Scientist: The target is a bacterial tartrate dehydratase beta subunit/class I fumarate hydratase: MTEQRRLSLPLNRDELKTLAMGDACLLTGTMYMLRDAGHIRLLAELHEQGSLPYGLDGQAIFYAGPTPPSAGRPFGAVGPTTASRMDFAAPELYHAGIAATLGKGVRSDEVRQACIDTGSVYFVTTGGAAALLAKCVTSGEVVAYDDLGTEALRRIEVVDFPAFVGIDTAGACIYD

The starting nanobody, numbered sequentially along its chain, is: EVQLVESGGGLVQAGGSLRLSCVASGIISGVYFMAWYRQPPGNERDWVATILFDMTDYADSVKGRFTVSRDNAKNTLYLQMNSLEPEDTATYYCWDEIREIWGQGTLVTVSS

Structure prediction before any mutation:
């Protein structure tokens, strides 16, 4: 029987080490949304300046794009996209200092190894609950790549945002 | 091995109620992120309800009549079905949203 864990973002490395594959978590604080095209931009900037821009060091990236505002909320829905589409970028981003990613589905062996190497995690959530996830988002703003529209880099504030540990810092994976 | 086993189906008269259960075994994360689907005879499987921690969502056709809930101490998901209509006749399945696993199904037949 796994009890839920209430966690404050950003998670530090000591907290990350306490997470185990399958843990059910409620996340509160700041995280970032970024999708496919935004990752291409972020990698280019990382390569040019040698470090994560926009205050992303130690932060979490949620692989999602928003829908228009609804019902007084900043987004009508926020559904994760297939996480493996970001596997081209994720190992390098983890090694540069990203502490967690959130998405749906399986990840590559390289992502699992990056989680081990850096003491980082991958959280799983689902697109089937996109409207429910939107209720957990209290604010959002574009911080970079505004020309990419829904794939722009966004900083969001969340309260009790549900996420499940898909890969822990020891490399244990919920899909194995 | 992870398994989901539904129960509580049966024959009921229109206007009646049933409570379905889905017992999860081998699931490490509990029943925090689960859904109910139903498959009417000769039709595709339709979404009924989702529970994600304490948040719930329902298909329009069942809203106000059906309530999803869970008991994590028992690894059990419930679907309380009230004011049943013949159109609710279907095989009901629970679904683990994280592991993408279906249960075996339990048949509900609503007679007029």
């Amino acid at each position: 029987m796994t009890e839920q864990r209430r966690l404050s973002l950003p998670l530090n490395r000591d907290e990350l080490k306490t997470l185990a594959m399958g843990d059910a978590c409620l996340l509160t604080g700041t995280m970032y949304m970024l999708r496919d095209a935004g990752h291409i931009r972020l990698l280019a900037e990382l390569h040019e300046q040698g470090s994560l821009p926009y205050g992303l060091d130690g932060q979490a990236i949620f692989y999602a794009g928003p829908t228009p505002p609804s019902a007084g909320r900043p987004f009508g829905a926020v559904g994760p996209t297939t996480a493996s589409r970001m596997d081209f970028a994720a190992p390098e981003l983890y090694h540069a200092g990203i502490a967690a990613t959130l998405g749906k589905g399986v990840r590559s062996d390289e992502v699992r190894q990056a989680c081990i190497d850096t003491g980082s995690v991958y959280f799983v959530t689902t697109g089937g609950a996109a409207a429910l996830l939107a209720k957990c988002v209290t604010s959002g703003e574009v911080v970079a790549y505004d020309d990419l529209g829904t794939e722009a880099l966004r900083r969001i504030e969340v309260v009790d945002f549900p996420a499940f540990v898909g890969i822990d810092t020891a490399g244990a994976c919920i899909y194995d | 091995e992870v398994q989901l086993v539904e129960s509580g189906g049966g024959l009921v008269q229109a206007g009646g109620s049933l409570r379905l259960s889905c017992v999860a075994s081998g699931i490490i994360s509990g029943v925090y992120f689960m859904a109910w689907y139903r498959q009417p005879p000769g039709n595709e499987r339709d979404w009924v309800a989702t529970i994600l921690f304490d948040m719930t969502d329902y298909a329009d056709s069942v809203k106000g009549r059906f309530t999803v809930s869970r008991d994590n101490a028992k690894n059990t998901l419930y679907l309380q079905m009230n004011s049943l209509e013949p159109e609710d006749t279907a095989t009901y399945y629970c679904w683990d949203e994280i592991r993408e696993i279906w249960g075996q199904g339990t048949l509900v037949t609503v007679s007029s």

Colleague: All structures and binding outcomes here are computed predictions rather than measurements.

Scientist: If we change the binder's arginine 99 to phenylalanine, would binding suffer?

Colleague: No, predicted binding improves, and this variant becomes the running best. In CDR3, Arg99 touches the target's Ile174, while Phe99 reaches Tyr175 as well. An aromatic ring probably suits this hydrophobic pair better than a charged group. Binder Ile98 also gains a backbone hydrogen bond to target Tyr175.

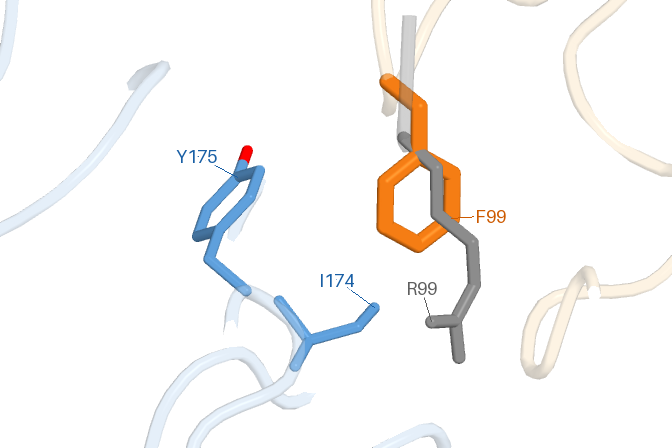
Arginine 99 to phenylalanine, with the old side chain gray, the new one orange, and target Ile174 and Tyr175 blue. Dashes in these pictures mark polar contacts in a single prediction; only those that persist from model to model count as bonds in the text.

Scientist: Does threonine 50 to tryptophan, with glutamate 97 to methionine, outperform the running best?

Colleague: No, it is predicted to underperform. In CDR2, Trp50 keeps target Leu132 and adds Ala129. In CDR3, however, Met97 loses glutamate's hydrogen bond to target Thr126 and its contact with Gly128. Those losses may outweigh the gain, though neither edit is tested alone.

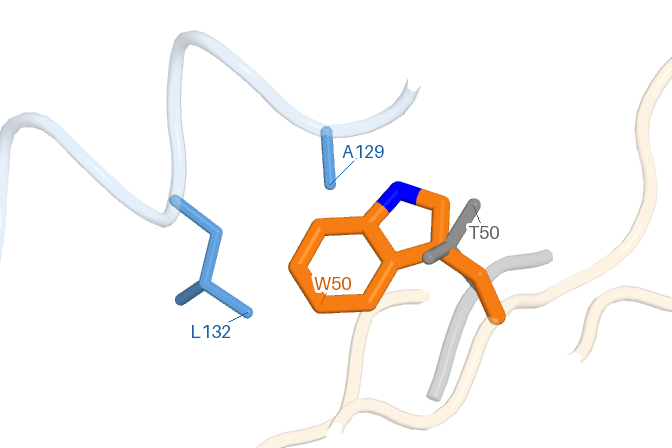
Threonine 50 to tryptophan, beside target Ala129 and Leu132.

Scientist: Is isoleucine 28 to tyrosine, with phenylalanine 53 to methionine, harmful or helpful?

Colleague: Neither, by the prediction, so the running best stands. In CDR1, Tyr28 gives up target Met21, Ile174 and a backbone hydrogen bond to Thr2, suggesting these contacts are dispensable. In CDR2, Met53 loses target Phe164 but still covers Gln4, Ala24, Cys25, Leu26 and Pro162.

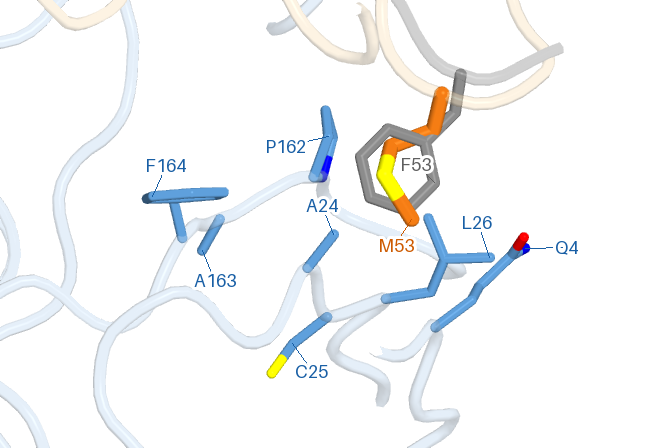
Phenylalanine 53 to methionine, among target Gln4, Ala24, Leu26, Pro162 and Phe164.

Scientist: Would you expect isoleucine 28 to proline to loosen the binder's hold?

Colleague: No, the modelled hold is about the same, and the edit is set aside. Pro28 preserves the contacts with target Met21 and Ile174. The hydrogen bond to target Thr2 survives too, since it uses the binder's backbone.

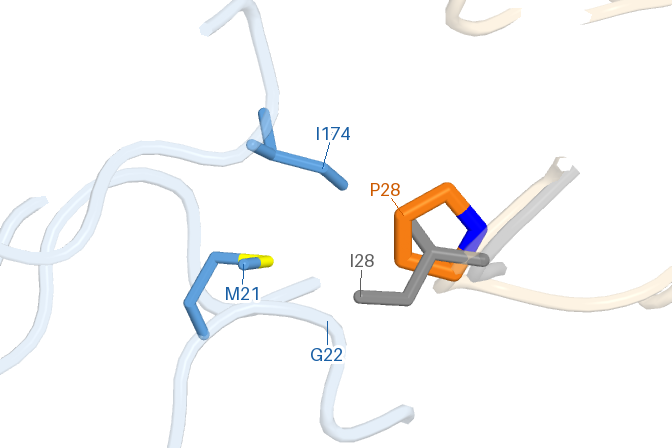
Isoleucine 28 to proline, near target Met21, Gly22 and Ile174.

Scientist: Is isoleucine 28 to proline, with glutamate 97 to leucine, predicted to bind more strongly?

Colleague: Yes, it appears to, and both edits join the running best. Leu97 lies against target Thr126 and Gly128, as glutamate does, and hydrogen-bonds to Thr126 through the backbone. Pro28 retains only target Ile174. Since proline alone changes little, leucine probably drives the gain, perhaps by filling this spot without burying a charge.

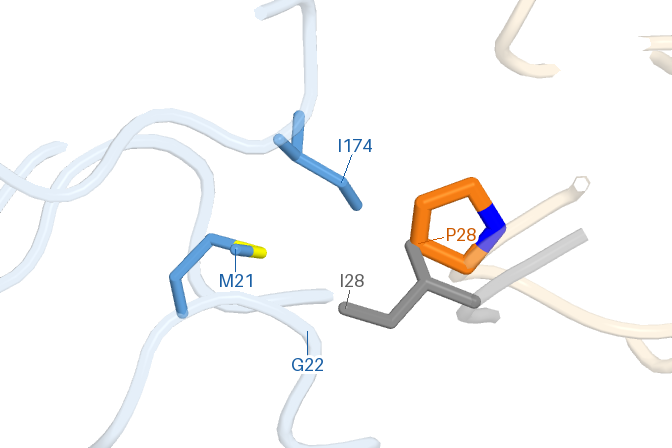
Isoleucine 28 to proline, with target Met21, Gly22 and Ile174.

Scientist: Tell me plainly whether serine 29 to alanine, with methionine 55 to phenylalanine, helps or harms.

Colleague: It harms predicted binding greatly. Ala29 in CDR1 keeps target Phe164 and adds Gly22. Phe55 in CDR2 keeps target Cys136 but trades Leu132 and Pro162 for Asp160. A rigid ring may not fit where flexible methionine does, although the edits cannot be separated.

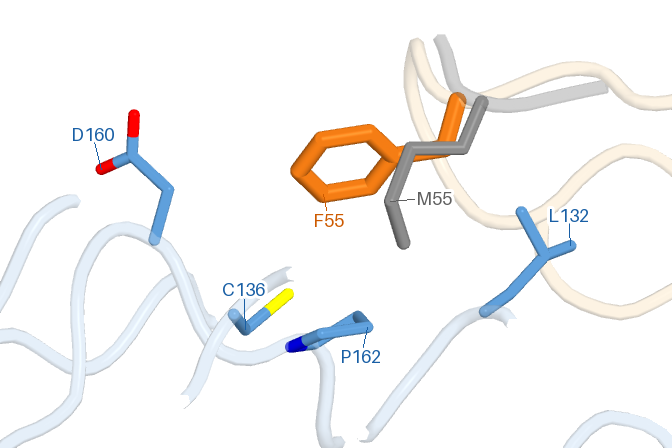
Methionine 55 to phenylalanine, beside target Leu132, Cys136, Asp160 and Pro162.

Scientist: If we change tyrosine 32 to tryptophan, would binding suffer?

Colleague: No, it is expected to hold steady, and tyrosine stays. In CDR1, Tyr32 meets target Met1, Gln4, Ala24 and Phe164. Tryptophan keeps these, spreads over target Thr2 and Glu3, and shifts a hydrogen bond from the backbone of Thr2 to that of Met1. Extra contact with the target's chain end apparently adds little.

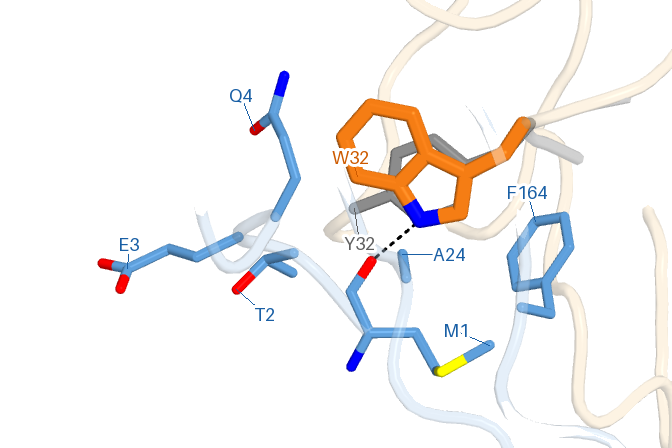
Tyrosine 32 to tryptophan, with target Met1 through Gln4, Ala24 and Phe164.

Scientist: Is it correct that phenylalanine 53 to aspartate, with aspartate 57 to glycine, outperforms the running best?

Colleague: No, its computed binding is far weaker. Asp53 hydrogen-bonds to target Gln4 but otherwise keeps only Leu26 from the ring's broad patch. Gly57, also in CDR2, all but lets go of target Leu132. A short, charged side chain probably suits the hydrophobic patch poorly, and glycine may add to the cost.

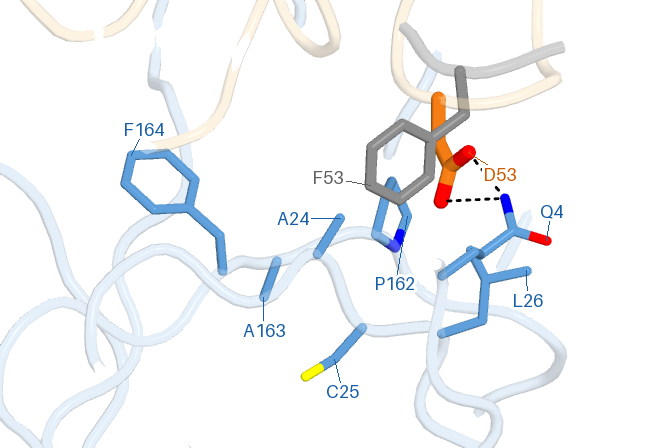
Phenylalanine 53 to aspartate, among target Gln4, Ala24, Leu26, Pro162 and Phe164.

Scientist: Is phenylalanine 33 to asparagine, with phenylalanine 53 to leucine, harmful or helpful?

Colleague: Harmful, the prediction suggests. In CDR1, Phe33 spans target Thr125, Thr126, Pro162 and Phe164, whereas asparagine reaches only Phe164. Leu53 loses target Gln4, Ala24 and Cys25. Both smaller side chains cover less surface, so either could be responsible.

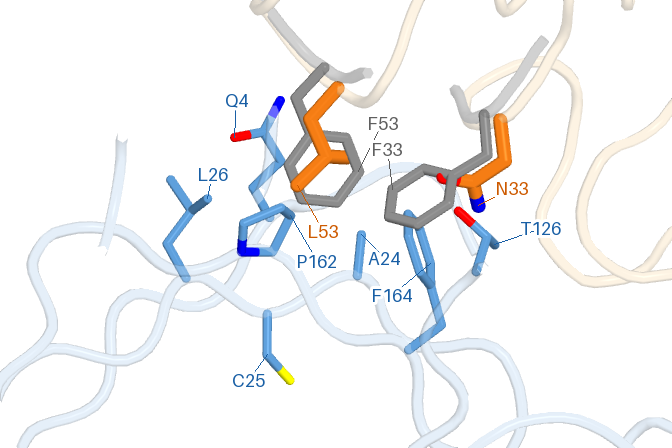
Phenylalanine 33 to asparagine and phenylalanine 53 to leucine, with target Leu26, Thr126, Pro162 and Phe164.

Scientist: Would you expect serine 29 to threonine, with phenylalanine 53 to methionine, to loosen the hold?

Colleague: No, the modelled hold tightens, and both edits enter the running best. Thr29 rests on target Phe164 as serine does, and Met53 keeps the ring's partners except target Cys25. Binder Asp54 and framework Arg70 gain hydrogen bonds to target Gln4. The loops may settle more favorably, but neither edit can take sole credit.

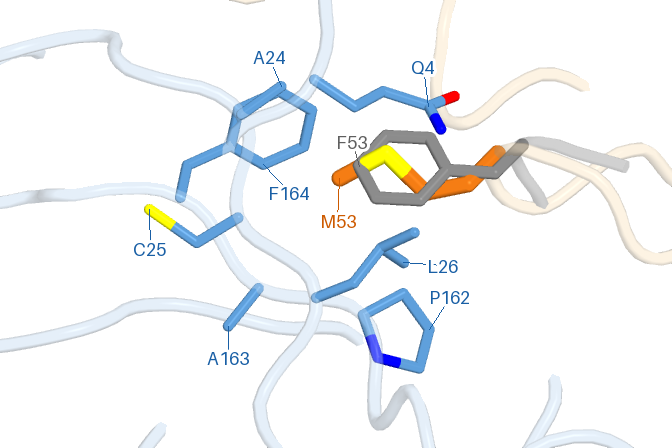
Phenylalanine 53 to methionine, beside target Gln4, Ala24, Cys25, Leu26, Pro162 and Phe164.

Scientist: Is proline 28 to phenylalanine, with methionine 55 to aspartate, predicted to bind more strongly?

Colleague: No, it is predicted to bind far more weakly. Phe28 swaps target Ile174 for Met21. Asp55 loses target Pro162 and only grazes Leu132 and Cys136. Putting a charge on that nonpolar surface is a plausible cause, and a new salt bridge from binder Asp54 to target Arg6 does not rescue the variant.

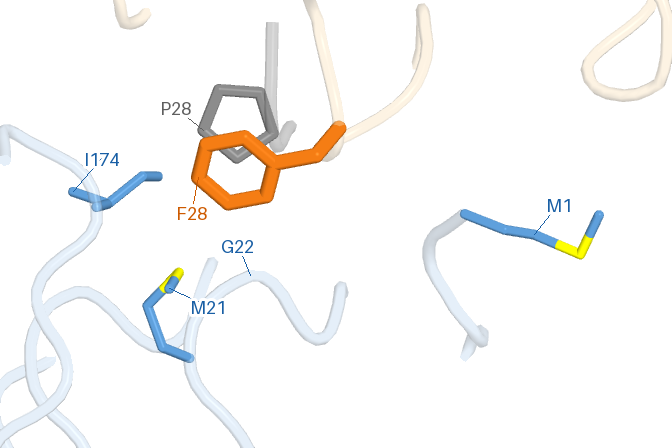
Proline 28 to phenylalanine, near target Met1, Met21, Gly22 and Ile174.

Scientist: Tell me plainly whether isoleucine 27 to leucine helps or harms.

Colleague: Neither, really, in the prediction, so isoleucine stays. Neither side chain at this CDR1 position makes lasting contact with the target, which probably explains the indifference.

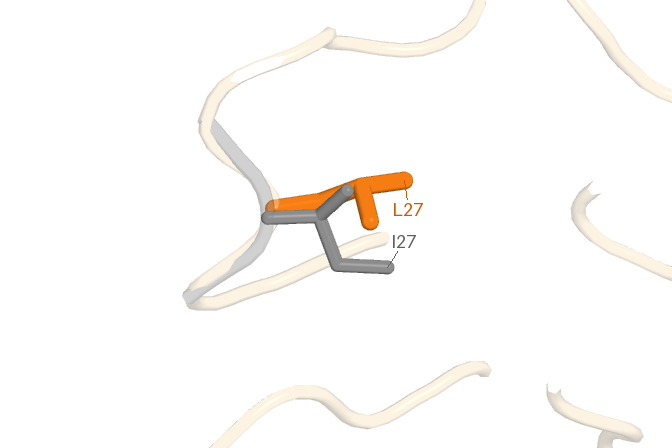
Isoleucine 27 to leucine, with no target residue near enough to draw.

Scientist: If we change leucine 97 to glycine and isoleucine 98 to leucine, would binding suffer?

Colleague: Yes, predicted binding suffers. Gly97 loses target Gly128 and the backbone hydrogen bond to Thr126, which it now merely brushes. Leu98 keeps target Phe164 but exchanges Thr125 for Val124. Glycine may leave a gap and make CDR3 floppier, though the neighboring edit could contribute.

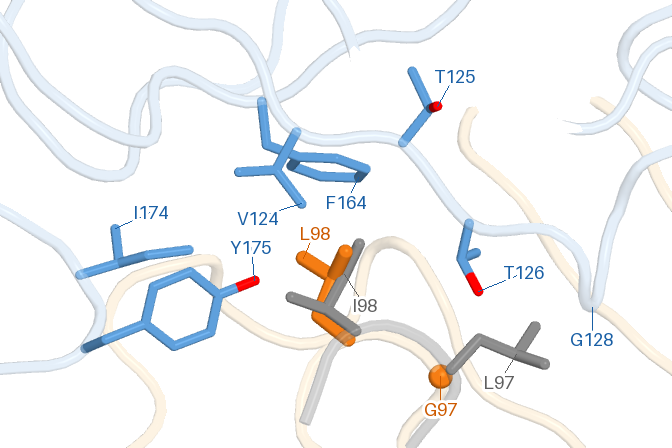
Leucine 97 to glycine and isoleucine 98 to leucine, with target Val124, Thr125, Thr126, Gly128 and Phe164.

Scientist: Does proline 28 to alanine, with isoleucine 98 to arginine, outperform the running best?

Colleague: No, it is computed to underperform badly. Ala28 trades target Ile174 for a backbone hydrogen bond to Thr2. Arg98 keeps target Phe164 but loses Thr125, while binder Thr29 and Tyr32 both come away from that ring. Since position 28 tolerates other changes, I suspect the long, charged arginine disturbs this hydrophobic cluster.

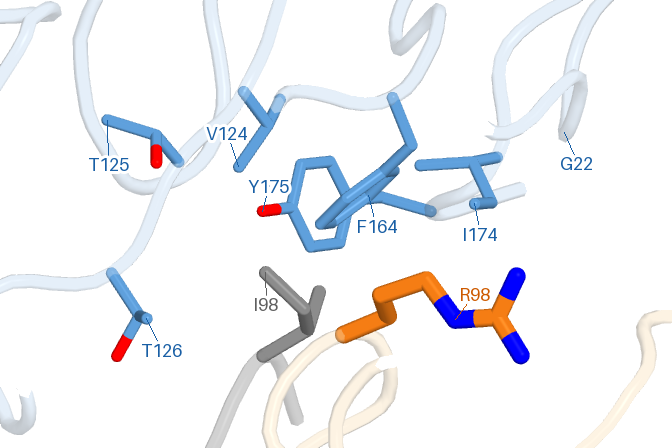
Isoleucine 98 to arginine, among target Val124, Thr125, Phe164 and Tyr175.

Scientist: Is aspartate 54 to asparagine harmful or helpful?

Colleague: Neither, as modelled, and aspartate stays. Both side chains hydrogen-bond from CDR2 to target Gln4, so the negative charge seems unnecessary.

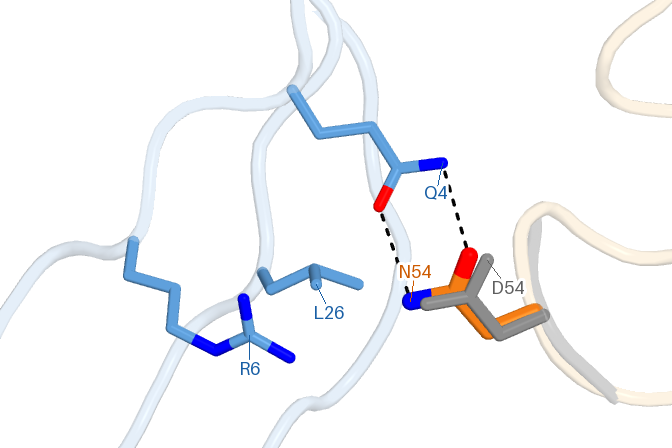
Aspartate 54 to asparagine, beside target Gln4, Arg6 and Leu26.

Scientist: Would you expect tyrosine 32 to phenylalanine, with leucine 97 to glycine, to loosen the hold?

Colleague: Yes, the predicted hold loosens. Phe32 keeps target Ala24 and Phe164 but exchanges Met1 and Gln4 for Glu3. Gly97 again gives up target Gly128 and most contact with Thr126. Both variants with this glycine fall behind, which implicates it and leaves the value of tyrosine's hydroxyl unsettled.

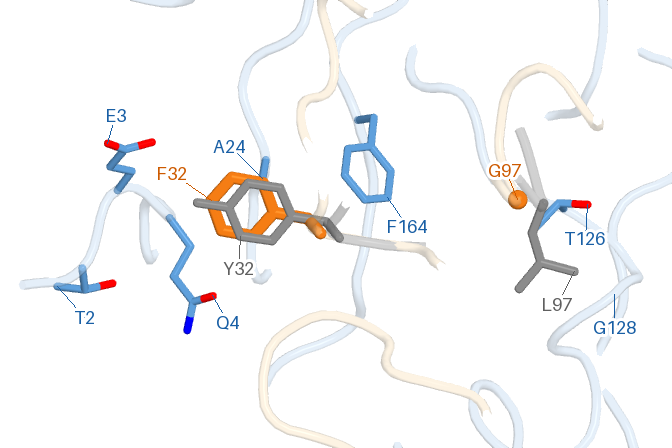
Tyrosine 32 to phenylalanine and leucine 97 to glycine, with target Glu3, Gln4, Thr126, Gly128 and Phe164.

Scientist: Is phenylalanine 99 to glutamine predicted to bind more strongly?

Colleague: No, the prediction is weaker binding. Gln99 hydrogen-bonds to the backbone of target Ile174 but gives up the ring's packing against Ile174 and Tyr175. As with arginine, a polar side chain seems a poor substitute for an aromatic face here.

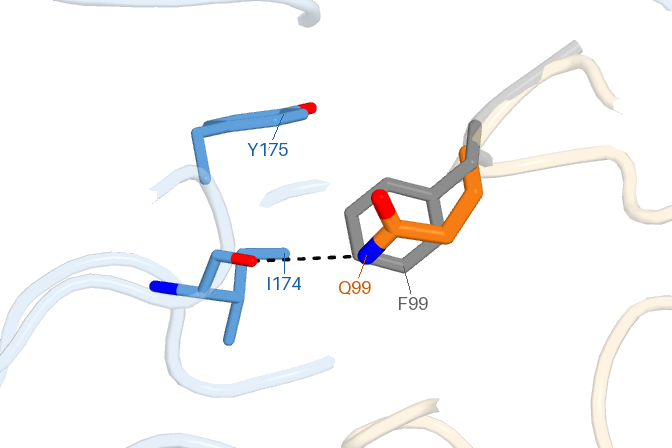
Phenylalanine 99 to glutamine, beside target Ile174 and Tyr175.

Scientist: Which design is best overall?

Colleague: The one carrying Pro28, Thr29, Met53, Leu97 and Phe99. It is predicted to bind far better than the start, with a confidently modelled interface. Its sequence is: EVQLVESGGGLVQAGGSLRLSCVASGIPTGVYFMAWYRQPPGNERDWVATILMDMTDYADSVKGRFTVSRDNAKNTLYLQMNSLEPEDTATYYCWDLIFEIWGQGTLVTVSS

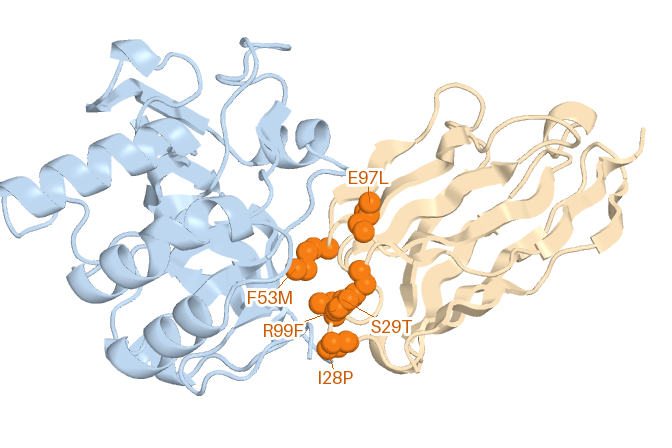
The final complex, with the target pale blue, the binder pale orange, and side chains that differ from the start as orange spheres.

Scientist: So what does this target want from a binder?

Colleague: The predictions favor hydrophobic coverage around target Phe164, supplied by binder Thr29, an aromatic residue at 32, Phe33, Ile98, and methionine or phenylalanine at 53. They favor flexible Met55 against target Leu132, Cys136 and Pro162, alongside the binder's unedited Leu52. In CDR3, they favor Leu97 against target Thr126 and Gly128, and, most clearly, Phe99 against target Ile174 and Tyr175. Aspartate or asparagine at binder position 54 can hydrogen-bond to target Gln4, while binder positions 27 and 28 look tolerant.

They disfavor polar replacements at binder position 99. Judging only from paired edits, they also disfavor charge at 53, 55 or 98, bulky rings at 50 or 55, asparagine at 33, and glycine at 97.